# Editing a minibinder against the nucleoside-triphosphatase THEP1

Our target is the nucleoside-triphosphatase THEP1 from Alphaproteobacteria.

Target sequence: MDIRYVCSEDERRTDAVLAAVAERAAQQGIALAGTVQPVDPDVPPEKCHIVLALLPDGERRDISYPLQPGHEGCRLNPGALEEAVVVVQRRLPGAQALVVNKFGKQEAAGRGLVHAIGEACARGIPVLIGVSPALLDAFLDFADGRAERLPAEEAPIFDWLRTGCAASAA

Starting binder: QRHKRFPKVVAIFVIISKVRQAEILLKNEGDIKEIERLIKEIERLIKEVKNEKRRKNFEKQLKELKKRLAKLKRKRRR

Predicted starting complex, target first:
């Protein structure tokens, strides 16, 4: 089908909206592959932990390096991301849609979840991608003018997803 | 008869995925017909890439895939 993306200056809003959409899709029996970042209200927001929940079952993977004293910002472990990508790709044949929580530095370099995105696009199933504001220009370059933005709101995103999954099944 | 949606395929993402598939098959000395099919699909998709820098990079990758395929074909004739 096509790619839709969500890009909010508050990346926590993007994370929360994508997780809510994925949960609603699961409740309605829509088979998803991909990743969301769990929203945990008691985890420090500066977080040197990047945790992915792998769809559909929510298996969690910490894809960050351990915290370093005096350092700020999370350090993504590319090897751990690649392990998560293997699982996502294994589940993709059975999925009606792909959700990618973040198009980040690995994806901008042509690695990570880009391969799952490409496979989903080739199959013509809906692809929903969270894009960090810092990497929006890189993402739009990959999209080559063919991605459309959705508001960071659960209802319109879910309506698009449901409609796209029904059309692909036909 | 044949009813096809006009596909709005994001060619760059698809090419990256198909190049990886071809590389895996080449590494594992897999099905030559499947590698040839992937190469034809990549050739077609490259024509849809608007960004010239990316198109040139994909053309370079495609040449490398063809070179590796030719080597695999020679190996299997022995």
């Amino acid at each position: 089908m096509d790619i839709r993306y969500v890009c909010s200056e508050d990346e926590r809003r993007t994370d929360a909206v994508l997780a809510a959409v994925a949960e609603r899709a699961a409740q309605q029996g829509i088979a998803l592959a991909g990743t969301v970042q769990p929203v945990d209200p008691d985890v420090p927001p500066e977080k040197c932990h990047i945790v992915l929940a792998l769809l559909p079952d929510g298996e969690r993977r910490d894809i960050s390096y351990p915290l370093q004293p005096g350092h700020e910002g999370c350090r993504l472990n590319p090897g751990a991301l690649e392990e998560a990508v293997v699982v996502v790709q294994r589940r993709l044949p059975g999925a009606q849609a792909l959700v990618v929580n973040k198009f980040g530095k690995q994806e901008a370099a042509g690695r990570g979840l880009v391969h799952a995105i490409g496979e989903a696009c080739a199959r013509g199933i809906p692809v929903l991608i969270g894009v960090s504001p810092a990497l929006l220009d890189a993402f739009l370059d990959f999209a080559d003018g063919r991605a459309e933005r959705l508001p960071a709101e659960e209802a319109p995103i879910f309506d698009w997803l449901r409609t796209g999954c029904a059309a692909s099944a036909a | 008869q044949r009813h096809k949606r006009f596909p709005k395929v994001v060619a760059i993402f698809v090419i990256i995925s198909k190049v990886r598939q071809a590389e895996i098959l080449l590494k594992n000395e897999g099905d030559i017909k499947e590698i040839e099919r992937l190469i034809k699909e990549i050739e077609r998709l490259i024509k849809e890439v608007k960004n010239e820098k990316r198109r040139k990079n994909f053309e370079k990758q495609l040449k490398e895939l063809k070179k590796r395929l030719a080597k695999l074909k020679r190996k299997r004739r022995r």

Every structure and binding effect we discuss is predicted by computer rather than measured at the bench.

## F13M and R20I

We edit the binder's second helix, where F13 nestles among target I3, F103, V114, I117, F139 and F142, and R20 leans on target H115. The pair seems to diminish predicted affinity sharply, leaving no reliable pose. Flexible methionine may fill that hydrophobic pocket poorly, though R20I could also be responsible.

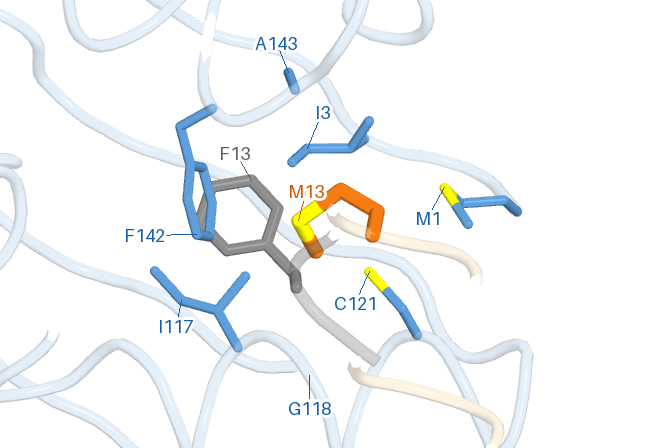
F13M near target I3, I117 and F142, with the old side chain gray, the new orange and target residues blue. Dashes in these pictures mark polar contacts in a single prediction; only those that persist from model to model count as bonds in the text.

## H3N and V10Y

Binder H3 has no lasting contact, while loop residue V10 touches target I3 and A143. Honestly, this mutant looks like an improvement in predicted binding, and it becomes the incumbent, our best design so far. Y10 reaches target M1, D2, I3 and C121 and hydrogen-bonds to the I3 backbone. Binder N3 stays idle, so tyrosine is the likelier contributor.

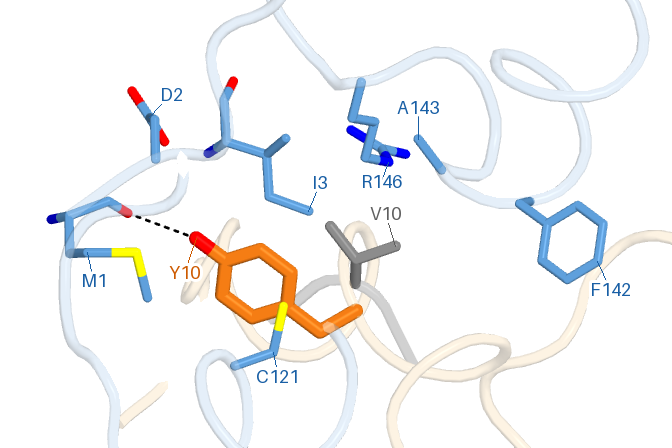
V10Y beside target M1, D2, I3 and C121.

## F6W, Y10L, F13W and N51D

Binder F6 rests on target M1, Y10 and F13 hold their sites, and N51 hydrogen-bonds to target D141. With these edits, the modelled complex seems far more loosely bound, and its pose is uncertain. Tryptophan may crowd the pocket, and aspartate may repel D141.

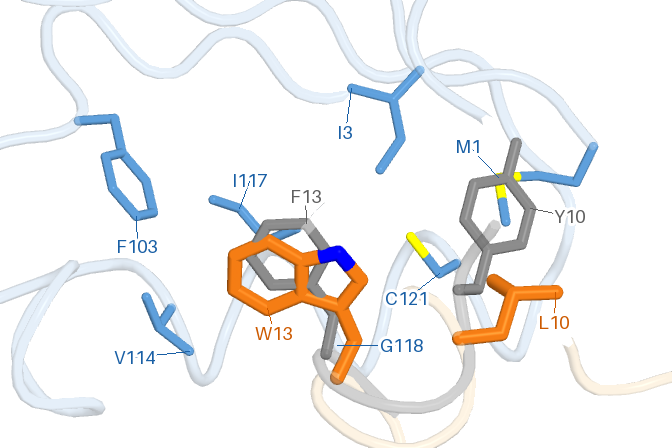
F13W and Y10L near target I3, F103 and I117.

## V9R and R76M

Binder V9 touches target R146; R76 has no regular partner. With both edits in place, predicted binding is about the same, so the incumbent stays. R9 forms a salt bridge with target D2 but sits near the positive R146, and those effects may cancel.

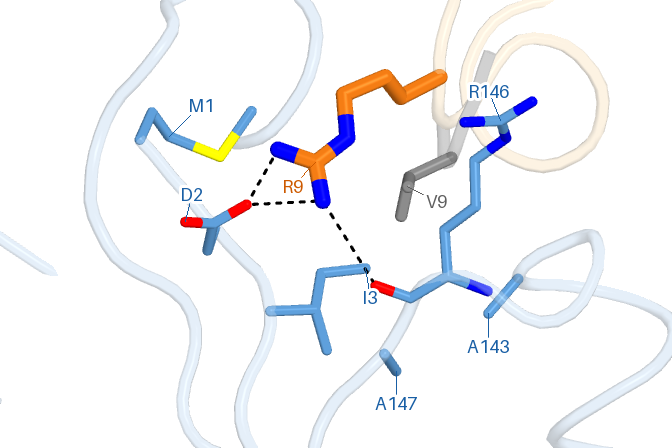
V9R with target D2 and R146.

## Y10Q and K18Q

Binder Y10 lies along the target's N-terminus, and K18 grazes target A122. For this binder, the pair is roughly neutral in predicted binding, and we keep neither edit. Q10 still touches target I3 and C121, and now hydrogen-bonds to the backbone of target R146. Apparently a ring is not essential here.

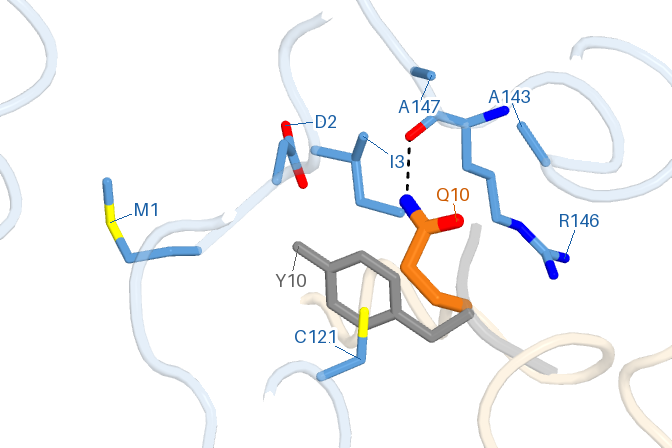
Y10Q near target I3, C121 and R146.

## R5W and R20A

In the incumbent, R5 makes no steady contact, while R20 salt-bridges target E82 and hydrogen-bonds to target H115. These edits seem to diminish computed affinity greatly, and no trustworthy pose emerges. Alanine offers neither interaction, which may matter, but we cannot clear the tryptophan.

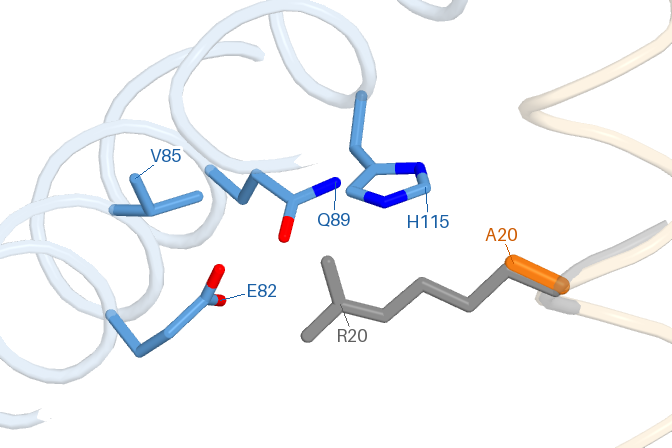
R20A, laid onto the earlier design's pose, near target E82 and H115.

## Y10N, V14L, E48A and K50Y

Besides Y10, this step replaces binder V14, against target C121 and A122, and E48 and K50, both beside target D144. Honestly, the mutant looks like a big step backward in predicted binding. Its placement is uncertain; asparagine may be too short, or leucine too bulky.

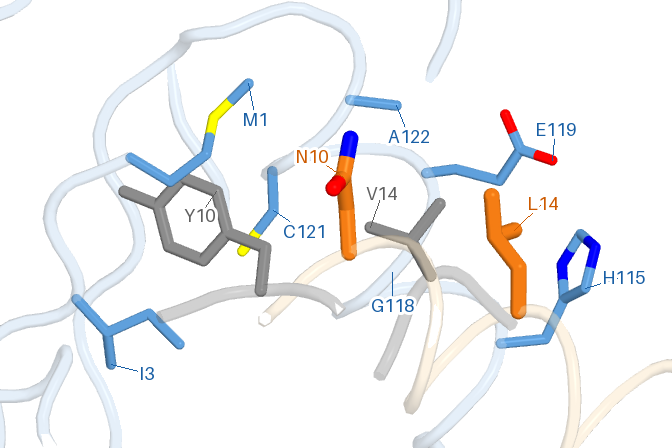
Y10N and V14L near target I3, C121 and A122.

## F6K, Y10L, F13L and K50H

Here we replace the binder rings covering target M1, I3 and the hydrophobic pocket, plus the lysine by target D144. The modelled complex seems much more loosely bound, with no dependable pose. Shedding so much aromatic surface is a plausible cause.

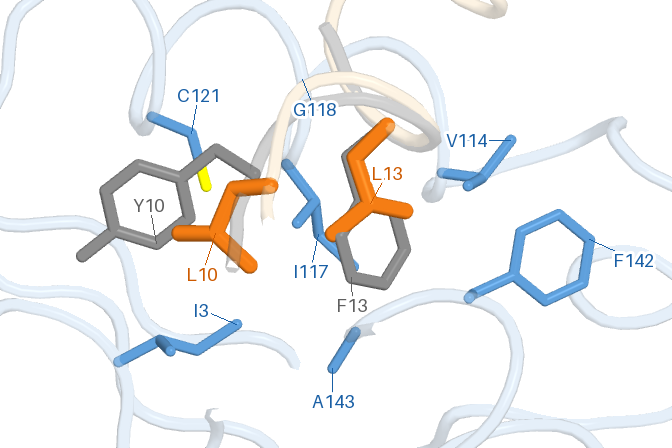
F13L and Y10L near target I3, I117 and F142.

## R5Y, V14A, I16L and R54Q

Binder R5 is free, V14 meets target C121 and A122, I16 meets target V114 and F142, and R54 salt-bridges target D141. With these edits in place, the binder is expected to bind far worse, and it finds no convincing pose. Thinner packing and the loss of a charge pair could both contribute.

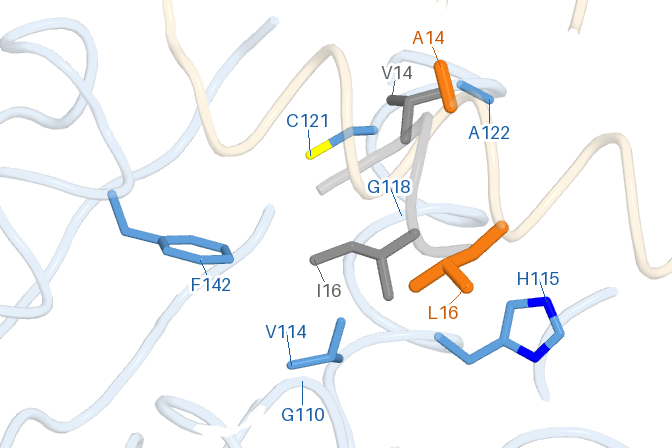
I16L and V14A near target V114, C121, A122 and F142.

## F6S, P7A, I16F and R20H

Binder F6 touches target M1, P7 has no steady partner, I16 touches target V114 and F142, and R20 engages target E82 and H115. For this binder, the set helps predicted binding, giving us a new incumbent.

F16 extends its packing to target G110, perhaps because glycine leaves room for a ring. S6 hydrogen-bonds to the target M1 backbone, and A7 brushes target C121. H20 keeps contact with H115 but gives up the salt bridge, so that bridge appears dispensable. We cannot credit any single edit.

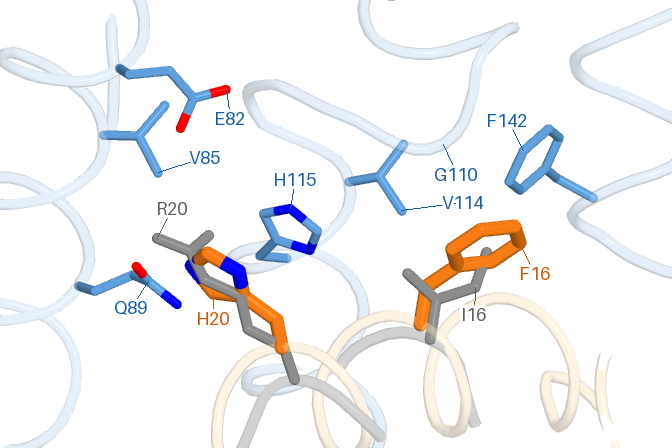
I16F and R20H near target G110, V114, H115 and F142.

## S6R, Y10F, F13A and R54K

Binder S6 and Y10 hydrogen-bond to the target's backbone, F13 fills the pocket, and R54 pairs with target D141. These edits seem to diminish predicted affinity severely. This time we have a pose to inspect: those hydrogen bonds and the salt bridge are gone, and A13 touches only target I117 and F142. F10 shifts toward the same residues, apparently without compensating.

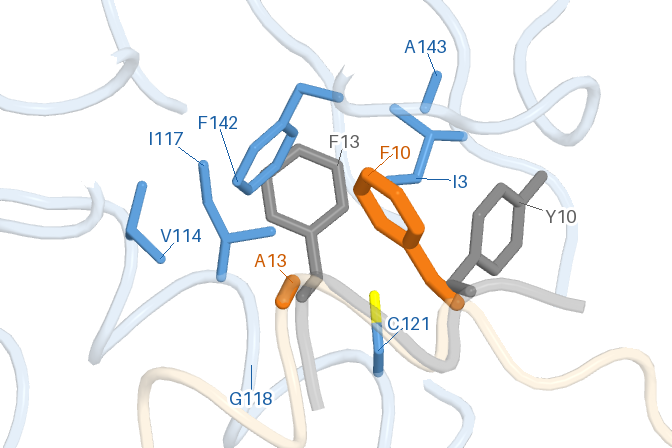
Y10F and F13A near target I3, I117 and F142.

## F13I, S17T, E48I and N51D

Along with F13, we change binder S17, which hydrogen-bonds to the target H115 backbone and lies against target G118, and E48 and N51, by target D144 and D141. Honestly, predicted binding looks much poorer, and the pose is unresolved. Branched side chains may fit badly at positions 13 and 17.

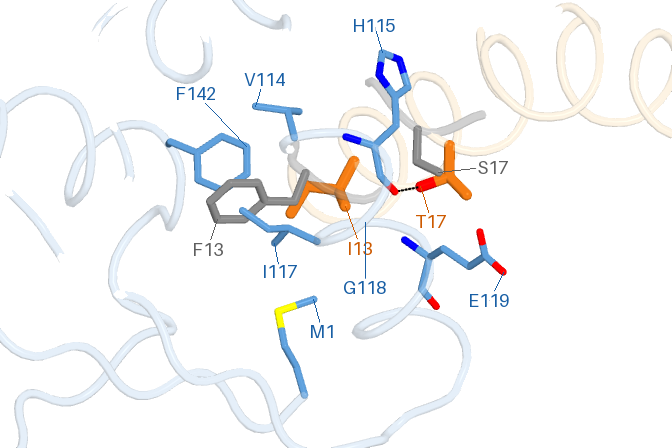
F13I and S17T near target H115, I117 and G118.

## F13V and N51H

Binder F13 occupies the pocket, and N51 hydrogen-bonds to target D141. With this pair, the modelled complex seems far more loosely bound and has no clear pose. Valine probably leaves the pocket underfilled, although histidine's part is unknown.

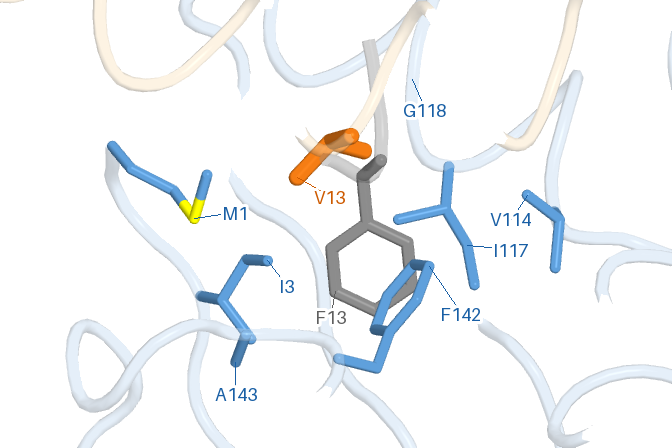
F13V near target I3, I117 and F142.

## A7S and V14L

Binder A7 skims target C121, and V14 sits against target C121 and A122. With both edits in place, the binder plausibly binds worse, according to the prediction. L14 keeps the same partners, but S7 loses its contact and binder Y10 loses its hydrogen bond to target R146. Leucine's bulk may nudge the binder out of position.

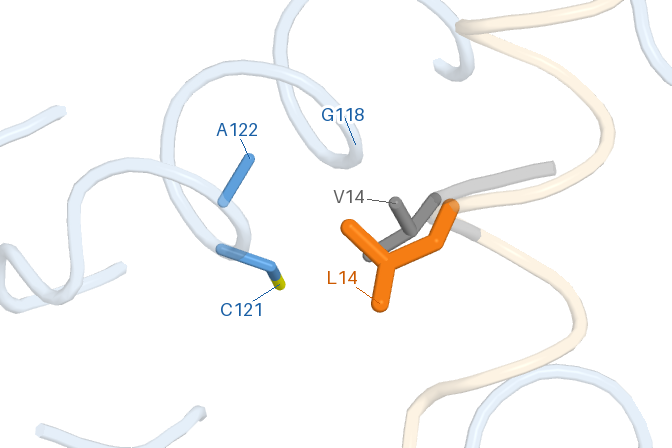
V14L against target G118, C121 and A122.

## N3M, R5P, F13W and K50E

Binder N3 brushes target R123 and G124, R5 is unengaged, F13 is in the pocket, and K50 grazes target D144. For this binder, the combination greatly hinders predicted binding, leaving no credible pose. Tryptophan may be oversized, proline may disturb the first helix, and glutamate may repel D144.

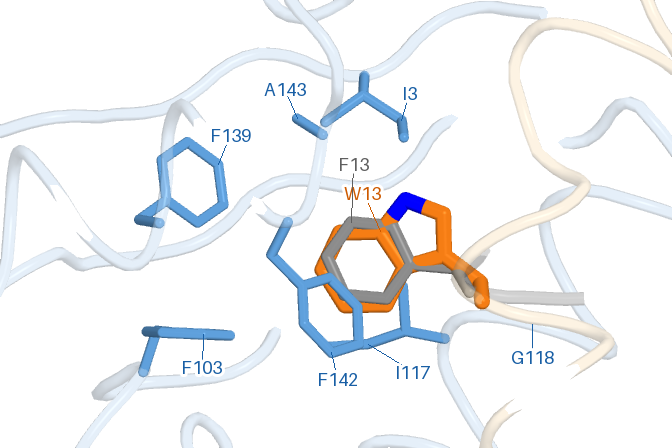
F13W among target F103, I117, F139 and F142.

## S6N, I12V, F13S and N51Q

Binder S6 and N51 hydrogen-bond to target M1 and D141, respectively, while I12 and F13 both touch target F142. The edits seem to diminish computed affinity drastically, with no settled pose. A small, polar serine is probably a poor match for the greasy pocket.

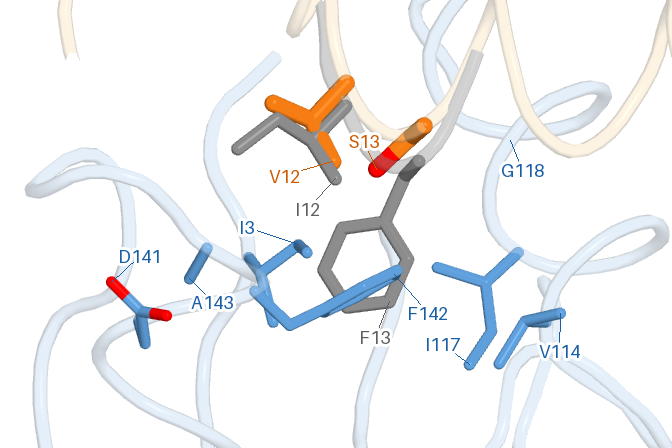
F13S and I12V near target I117 and F142.

## Q1N, R2Y, V9R and R54F

Binder Q1 and R2 have no stable contacts, V9 touches target R146, and R54 salt-bridges target D141 beside F142. Honestly, this mutant looks like an improvement in predicted binding, and it becomes the incumbent.

The binder's N-terminus now settles against the target: Y2 rests on target A122, while N3 and S6 hydrogen-bond to the backbones of target A122 and C121. R9 again pairs with target D2. F54 lies against target D141 and F142, although the salt bridge and binder N51's hydrogen bond are lost. Since V9R appeared in a neutral step earlier, the gain may come from the N-terminus or F54.

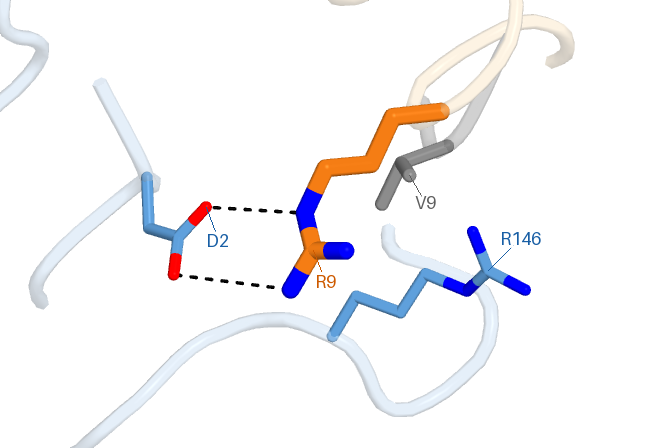
V9R beside target D2 and R146.

## What this target wants

That last incumbent is our best design, predicted to bind far better than the start, with a confidently modelled interface. It carries Q1N, R2Y, H3N, F6S, P7A, V9R, V10Y, I16F, R20H and R54F.

Final binder: NYNKRSAKRYAIFVIFSKVHQAEILLKNEGDIKEIERLIKEIERLIKEVKNEKFRKNFEKQLKELKKRLAKLKRKRRR

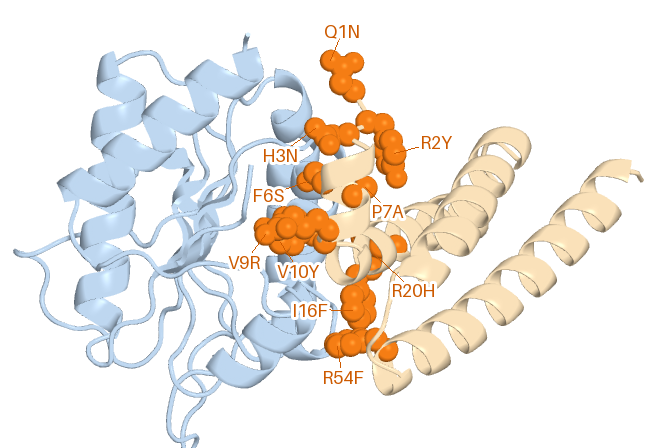
The whole final complex, with the target pale blue, the binder pale orange and side chains that differ from the start as orange spheres.

Above all, the predictions favor phenylalanine at binder position 13, in the pocket around target I117 and F142. Every replacement, larger or smaller, fared far worse, though always alongside other edits. Around it, they favor hydrophobic I12, compact V14, aromatic F16 and small, polar S17.

At binder position 10, they favor a long side chain able to hydrogen-bond to the target's backbone: tyrosine, with glutamine about as good. At position 20, histidine or arginine maintains contact with target H115. Toward the edges, the favored design has Y2, N3 and S6 along target C121 and A122, and F54 on target F142; the salt bridges to target E82 and D141 appear expendable.

The predictions argue, more tentatively, against resizing binder V14, putting alanine or isoleucine at position 20, and placing acidic side chains near target D141 and D144.